Client: My target is a YcfA family protein from Caldicellulosiruptor acetigenus, possibly a single domain of it: MSHIEKLLKNLEENPKHVSFTDLDKILKYFGFERREPKGGSSHVTYSHPLLTEILTIPKGSKHVKPIYAKKALKLINELKNNFGSDKNGL

My starting design is an 89-residue minibinder: MTAKEKLEILEKMLKIVSKQIKLVEDDPDSEEIQEEDISFYSAVQQFIFNYEDKMEKGEDLDEVFNEELYEKFKKRFEEISKAIDKYLQ

A model of the two together, with the target as the first chain:
């Protein structure tokens, strides 16, 4: 099982035990573009050209609040269900 | 005041509020974050990014700036800031 497949499985099964670093890797794999505010911030923003909704996530958290993991999954599943990209074929 | 100066004001206010939210986000004993607060933060950040992109493309921000939305964001930040000052006595 690839590293990304392990991270995605953990995101799905254990949303209370997901780090910012894990979310960042998963979101980048699915083609999300990360953007940080100029001057720095405690949060970063992820967007995807096929989606209208953006996701803002706290930087450096060892365990993000489950709402962030659940929102990330929602967007990833939206990509899988509506667009059928090769990245969704994990 | 120019649109650029107003964007700088929003960015400073957002930086203050994001630090507070981050304290709650990093506290394993705190309650779940309200979606309403996440949505507000995201909306302000998207507003700032959209105008930064327009500026990089050479657009005249003062011609296209959404003053009504800016005032709504500023008002809510001021309410949050007042509540914090009152709490931190």
């Amino acid at each position: 099982m690839s590293h990304i497949e392990k991270l995605l499985k953990n995101l799905e099964e254990n949303p209370k035990h997901v780090s910012f670093t894990d979310l960042d890797k998963i979101l980048k794999y699915f083609g999300f573009e990360r953007r940080e505010p100029k001057g720095g911030s405690s949060h970063v923003t992820y967007s995807h050209p096929l989606l209208t909704e953006i996701l803002t996530i706290p930087k450096g958290s060892k365990h993000v609040k489950p709402i962030y993991a659940k929102k990330a999954l929602k967007l990833i599943n939206e990509l899988k269900n509506n667009f059928g990209s090769d990245k969704n074929g994990l | 005041m120019t649109a650029k100066e107003k964007l700088e004001i929003l960015e400073k206010m957002l930086k203050i509020v994001s630090k507070q939210i981050k304290l709650v986000e990093d506290d394993p004993d705190s309650e779940e974050i309200q979606e309403e607060d996440i949505s507000f933060y995201s909306a302000v950040q998207q507003f700032i990014f959209n105008y930064e992109d327009k500026m990089e493309k050479g657009e005249d921000l003062d011609e296209v700036f959404n003053e009504e939305l800016y005032e709504k964001f500023k008002k809510r930040f001021e309410e949050i800031s007042k509540a914090i000052d009152k709490y931190l006595q």

What is the site like?

Consultant: The target offers strands bearing Arg35, His43, Thr45 and Thr56, loops bearing Pro37, Ser42 and Lys65, and a helix bearing Ile67, Tyr68 and Lys71. The binder meets them with its first two helices and the connecting loop. Every structure and outcome here is computed, with no affinity measurement behind it.

Client: All swaps are in the binder, each judged against the baseline, the best design so far. Does p.Ser18Met leave binding increased, decreased or unchanged?

Consultant: About unchanged, by prediction. This helix 1 position trades hydrogen bonds with target Ser42 for packing against His43 and Pro58, apparently an even exchange. The starting design remains the baseline.

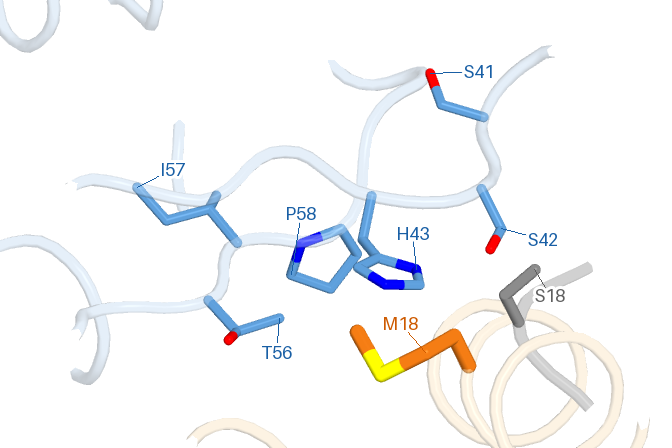
The p.Ser18Met swap, old side chain gray and new orange, with target residues including Ser42, His43 and Pro58 in blue. Throughout, dashed lines are the polar contacts of just the one model drawn; the text follows the consensus of the predictions, so the two can differ.

Client: Will the target be bound less tightly after p.Glu11Gln?

Consultant: No, about equally tightly in the model. Neither side chain at this helix 1 position makes lasting target contact, so losing the charge seems unimportant.

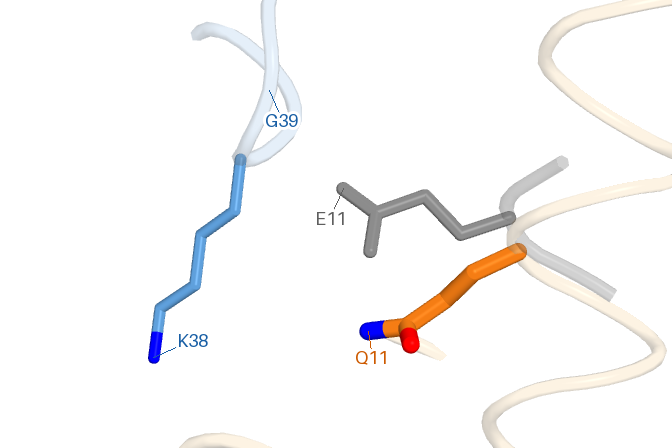
The p.Glu11Gln swap with target Lys38 and Gly39.

Client: Should I expect p.Ser18His with p.Asp53Trp to leave binding intact, or change it?

Consultant: Expect a large change for the worse. Binder Ser18 normally hydrogen-bonds to target Ser42, and Asp53, on helix 2, forms a salt bridge with target Arg35. Tryptophan cannot replace that charge, but the variant has no reliable placement and neither swap is isolated.

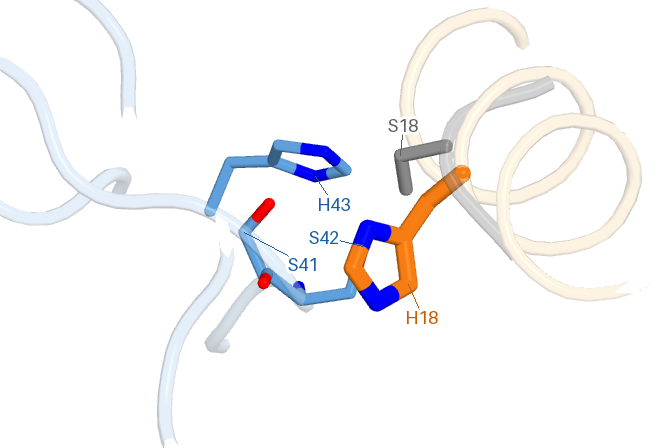
The p.Ser18His swap laid onto the baseline pose, with target Ser41, Ser42 and His43.

Client: Predict the consequence of p.Pro28Lys with p.Ser42Glu for target engagement.

Consultant: Probably no change. Loop position 28 only grazes target Lys65 either way. On helix 2, the new glutamate keeps contact with target Ile54 and Thr56 and adds a salt bridge to Lys71. Binder Glu32 loses target Ile67, however, perhaps cancelling the gain.

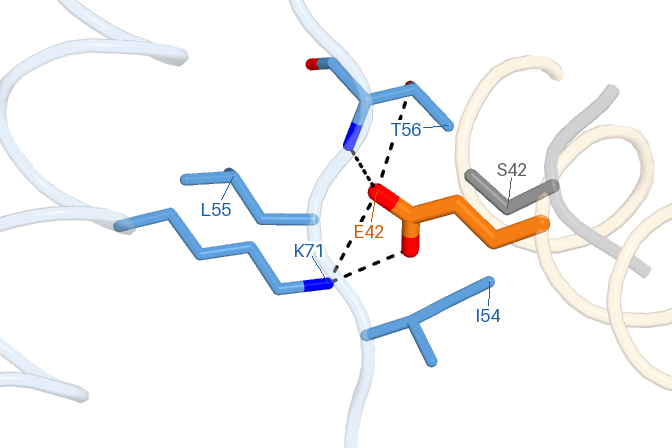
The p.Ser42Glu swap with target Ile54, Thr56 and Lys71.

Client: Is the p.Lys22Leu variant predicted to bind more strongly?

Consultant: No, it is predicted to bind more weakly. This helix 1 lysine lies against target Ser42 and Pro58 and hydrogen-bonds to the Lys59 backbone. A leucine side chain cannot donate that bond, a plausible cause, though its own pose is uncertain.

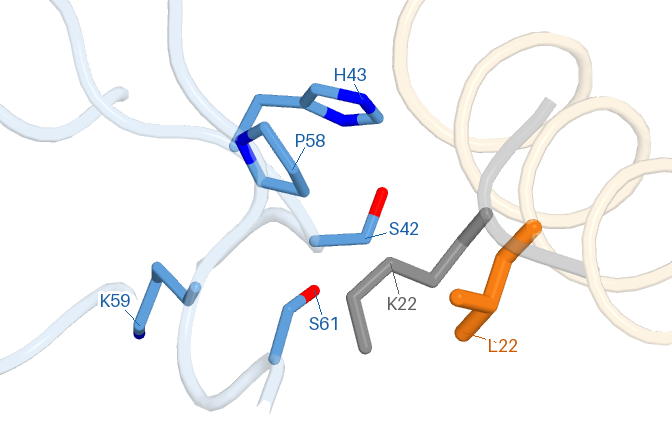
The p.Lys22Leu swap laid onto the baseline pose, with target Ser42, Pro58 and Lys59.

Client: How would you classify the effect of p.Ser30Ala?

Consultant: Predicted binding is essentially unchanged. The loop serine hydrogen-bonds to target Lys65, while alanine holds no steady contact, suggesting those bonds are dispensable.

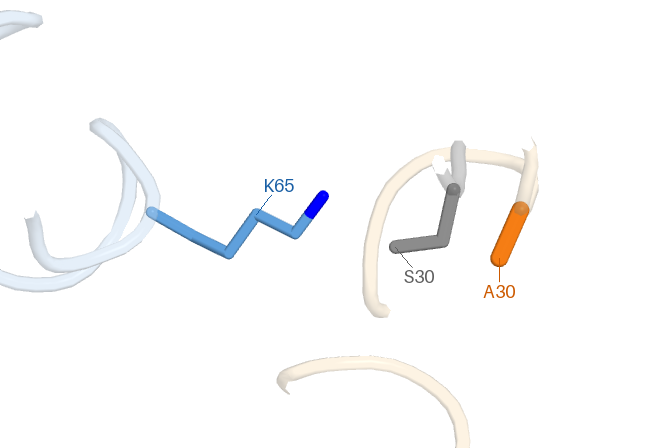
The p.Ser30Ala swap with target Lys65.

Client: Will the target be held less tightly after p.Glu35Pro with p.Asp53Ala?

Consultant: Yes, far less tightly, the prediction says. These helix 2 acids pair with target Lys71 and Arg35, respectively. Both charges go, proline may distort the helix, and no trustworthy pose emerges. Either swap could be responsible.

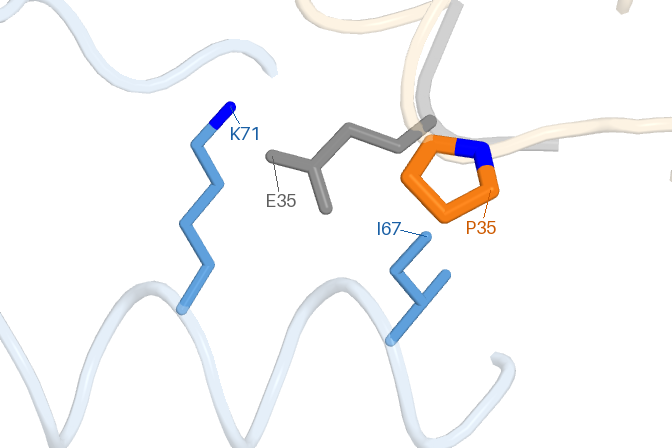
The p.Glu35Pro swap with target Ile67 and Lys71.

Client: Should p.Ser30Lys leave binding intact, or change it?

Consultant: Expect it to stay intact. The loop loses its side-chain hydrogen bond to target Lys65 but keeps the backbone one, which does not require serine.

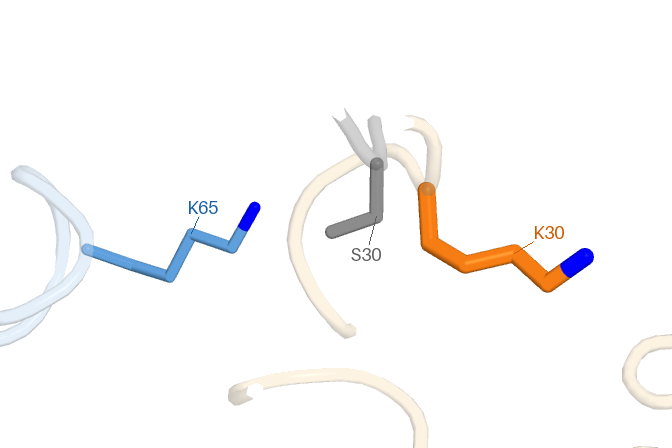
The p.Ser30Lys swap with target Lys65.

Client: What do you predict for engagement after p.Gln45Met?

Consultant: Stronger engagement is predicted. On helix 2, glutamine only brushes target Pro37 and Thr45, whereas methionine settles against both and Val44. A flexible, nonpolar side chain probably suits the carbon surfaces of this patch. The variant becomes the baseline.

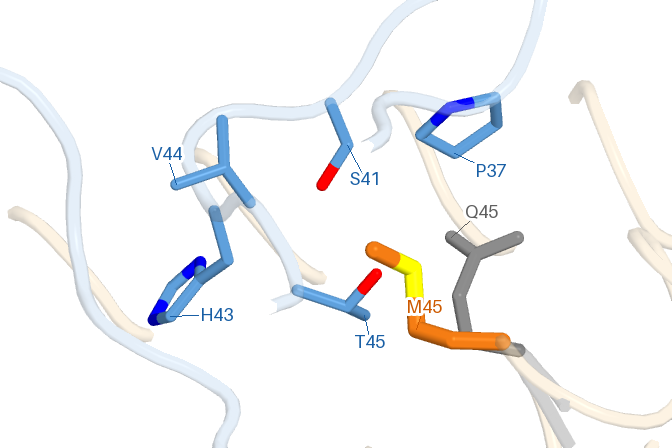
The p.Gln45Met swap with target Pro37, Val44 and Thr45.

Client: Is the p.Val24Ile variant predicted to bind more strongly?

Consultant: No, it appears comparable in the model. Both helix 1 residues scarcely reach target Lys65, so the extra carbon seems to have little to rest on.

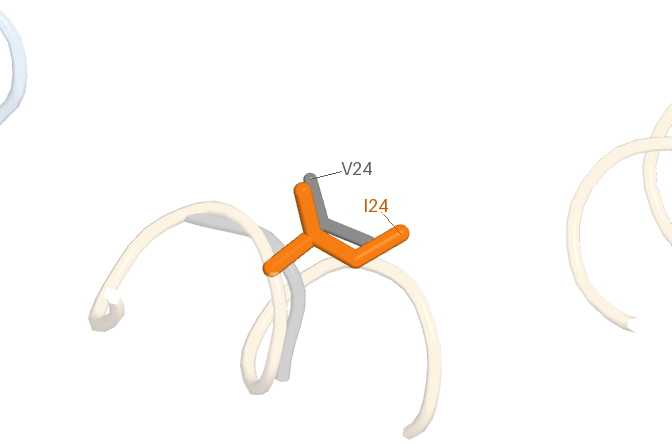
The p.Val24Ile swap, with no target residue close enough to draw.

Client: Classify the effect of p.Glu25Lys with p.Gln46Ala.

Consultant: Predicted binding decreases. Helix 1's Glu25 hydrogen-bonds to target His43 and Tyr68, while lysine finds no stable partner. On helix 2, alanine gives up most of glutamine's packing against target Ile54. The binder also shifts, and both losses may contribute.

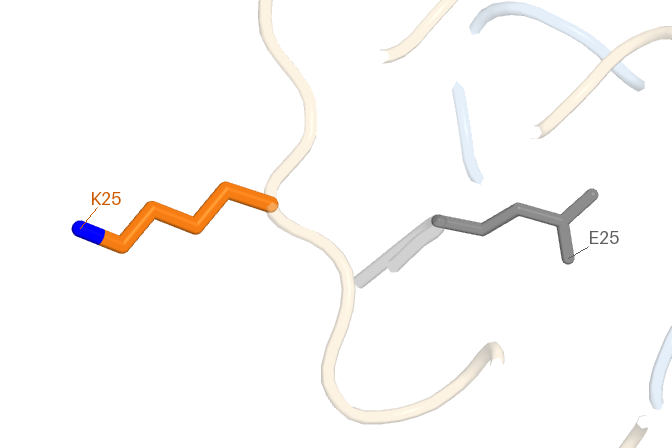
The p.Glu25Lys swap, old binder laid onto the new pose, with no target residue close enough to draw.

Client: Will the target be bound less tightly after p.Ser18Arg?

Consultant: No, about equally tightly, as modelled. Serine contacts target Ser42, and arginine also reaches Pro58 and hydrogen-bonds to Ser61 and the Lys59 backbone. But the pose moves and binder Ile21 leaves target His43, so gains and losses may balance.

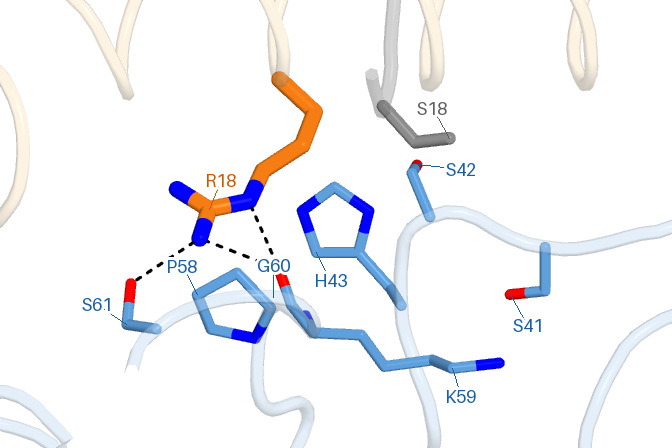
The p.Ser18Arg swap with target Ser42, Pro58, Lys59 and Ser61.

Client: Should I expect p.Glu25Asp with p.Glu32Asn to preserve binding, or change it?

Consultant: Expect a change for the worse. The shorter Asp25 keeps hydrogen bonds to target His43 and Tyr68 but loses packing against His43 and Pro58. In the binder's loop, Asn32 still touches target Ile67 but no longer bonds to its backbone. Reach may matter at either position.

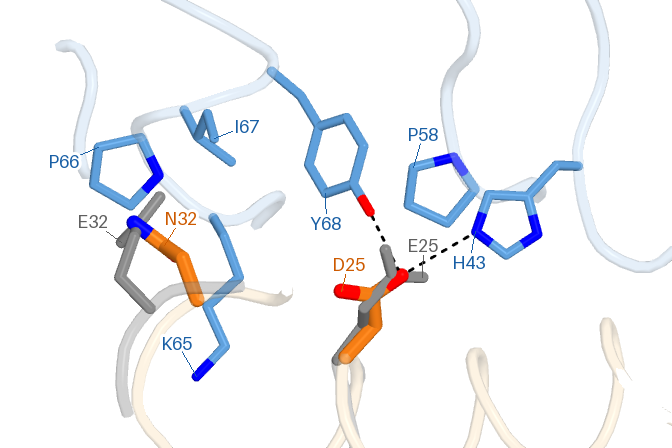
The p.Glu25Asp and p.Glu32Asn swaps with target His43, Pro58, Ile67 and Tyr68.

Client: Predict the consequence of p.Ser39Asn with p.Tyr41Glu.

Consultant: Probably stronger engagement, by prediction. Both sit on helix 2. Tyr41 hydrogen-bonds to target Ser41 and rests against His43 and Thr56, while Glu41 both touches and hydrogen-bonds to His43. Position 39 goes from no steady contact to skimming target Lys71. A carboxylate accepting a bond from histidine could explain the gain, but this round cannot separate the swaps. Both enter the baseline.

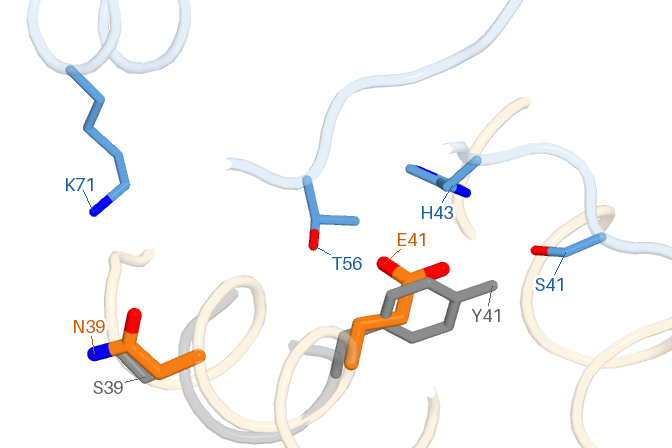
The p.Tyr41Glu and p.Ser39Asn swaps with target Ser41, His43, Thr56 and Lys71.

Client: Is the variant with p.Glu35Trp and p.Glu41Thr predicted to bind more strongly?

Consultant: No, the prediction is weaker binding. Trp35 lies against target Ile67, Lys70 and Lys71 but forfeits the Lys71 salt bridge. Thr41 touches target His43 and Thr56 without glutamate's hydrogen bond, and the pose shifts. Added packing apparently fails to repay the polar losses.

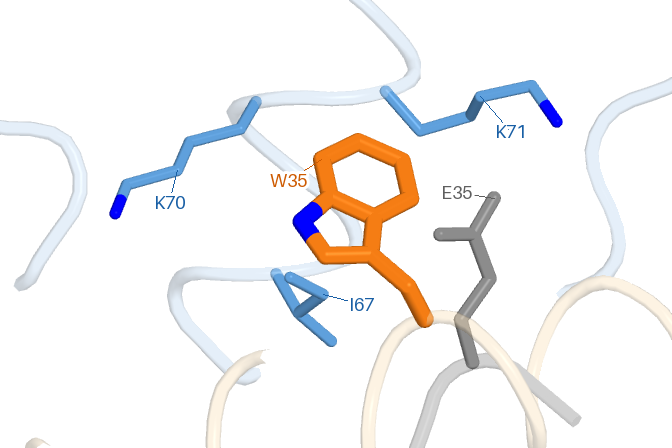
The p.Glu35Trp swap with target Ile67, Lys70 and Lys71.

Client: Is binding increased, decreased or unchanged by p.Ile33Leu with p.Glu41Tyr?

Consultant: Decreased, in the model. Loop position 33 stays at the fringe of target Ile67 and Tyr68. Tyrosine recovers its bond to target Ser41 but lacks the one to His43. That again points toward Glu41, although leucine may share the blame.

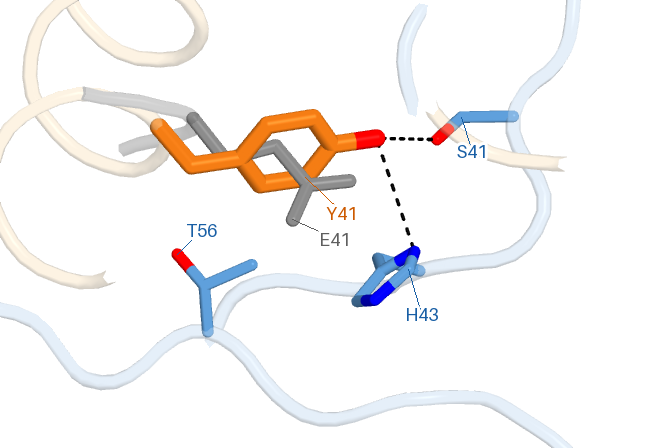
The p.Glu41Tyr swap with target Ser41, His43 and Thr56.

Client: Will the target be bound less tightly after p.Glu11Met with p.Lys15Glu?

Consultant: No, more tightly, according to the prediction. On helix 1, Lys15 rests against target Gly40, whereas Glu15 touches and hydrogen-bonds to target Ser42. Position 11, previously without steady contact, now grazes target Pro37, Ser41 and Ser42. An acid may suit this lysine-rich surface, but the whole binder shifts, so neither swap earns sole credit. Both are kept.

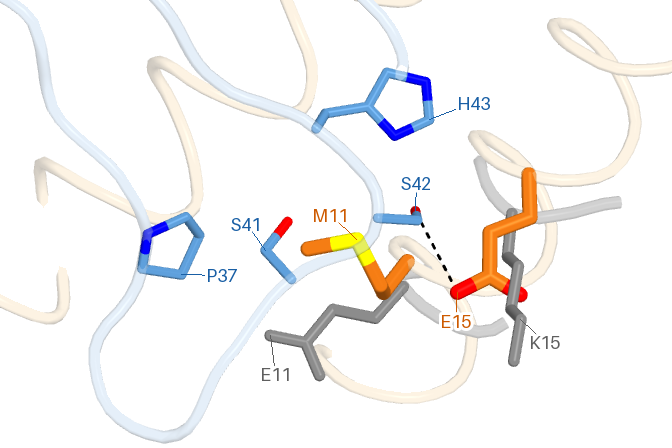
The p.Lys15Glu and p.Glu11Met swaps, old binder laid onto the new pose, with target Pro37, Ser41, Ser42 and His43.

Client: Which design comes out best overall?

Consultant: The one carrying p.Glu11Met, p.Lys15Glu, p.Ser39Asn, p.Tyr41Glu and p.Gln45Met, predicted to be far better than the start, with a confidently modelled interface: MTAKEKLEILMKMLEIVSKQIKLVEDDPDSEEIQEEDINFESAVMQFIFNYEDKMEKGEDLDEVFNEELYEKFKKRFEEISKAIDKYLQ

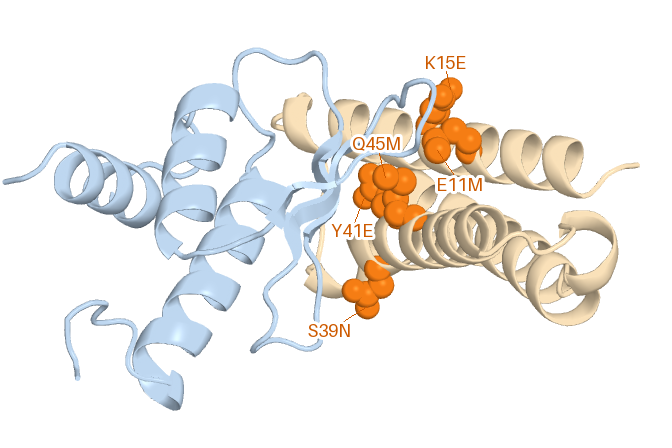
The whole final complex, target pale blue and binder pale orange, with side chains that differ from the start as orange spheres.

Client: What does this target want from a binder?

Consultant: The predictions favor nonpolar packing bordered by acids. Binder Met45, Ile48 and Phe49 cover the patch around target Pro37, and Met45 is the only gain traced to a single swap. Binder Ile21, Ile33 and Ile38 cover the patch formed by target Ile67 and Tyr68.

They also favor hydrogen-bond acceptors, with binder Glu41 facing target His43 and Tyr68, and binder Glu15 facing target Ser42. For salt bridges, binder Glu35 meets target Lys71 and Lys74, while binder Glu52 and Asp53 meet target Arg35. Binder position 30 tolerates alanine or lysine, and position 18 methionine or arginine, without benefit.

The predictions argue against leucine in place of binder Lys22. With less certainty, since the swaps come in pairs, they also discourage shortening Glu25 or reversing its charge, and removing the binder's acids at 35, 41 or 53. Both rounds with large predicted losses remove Asp53.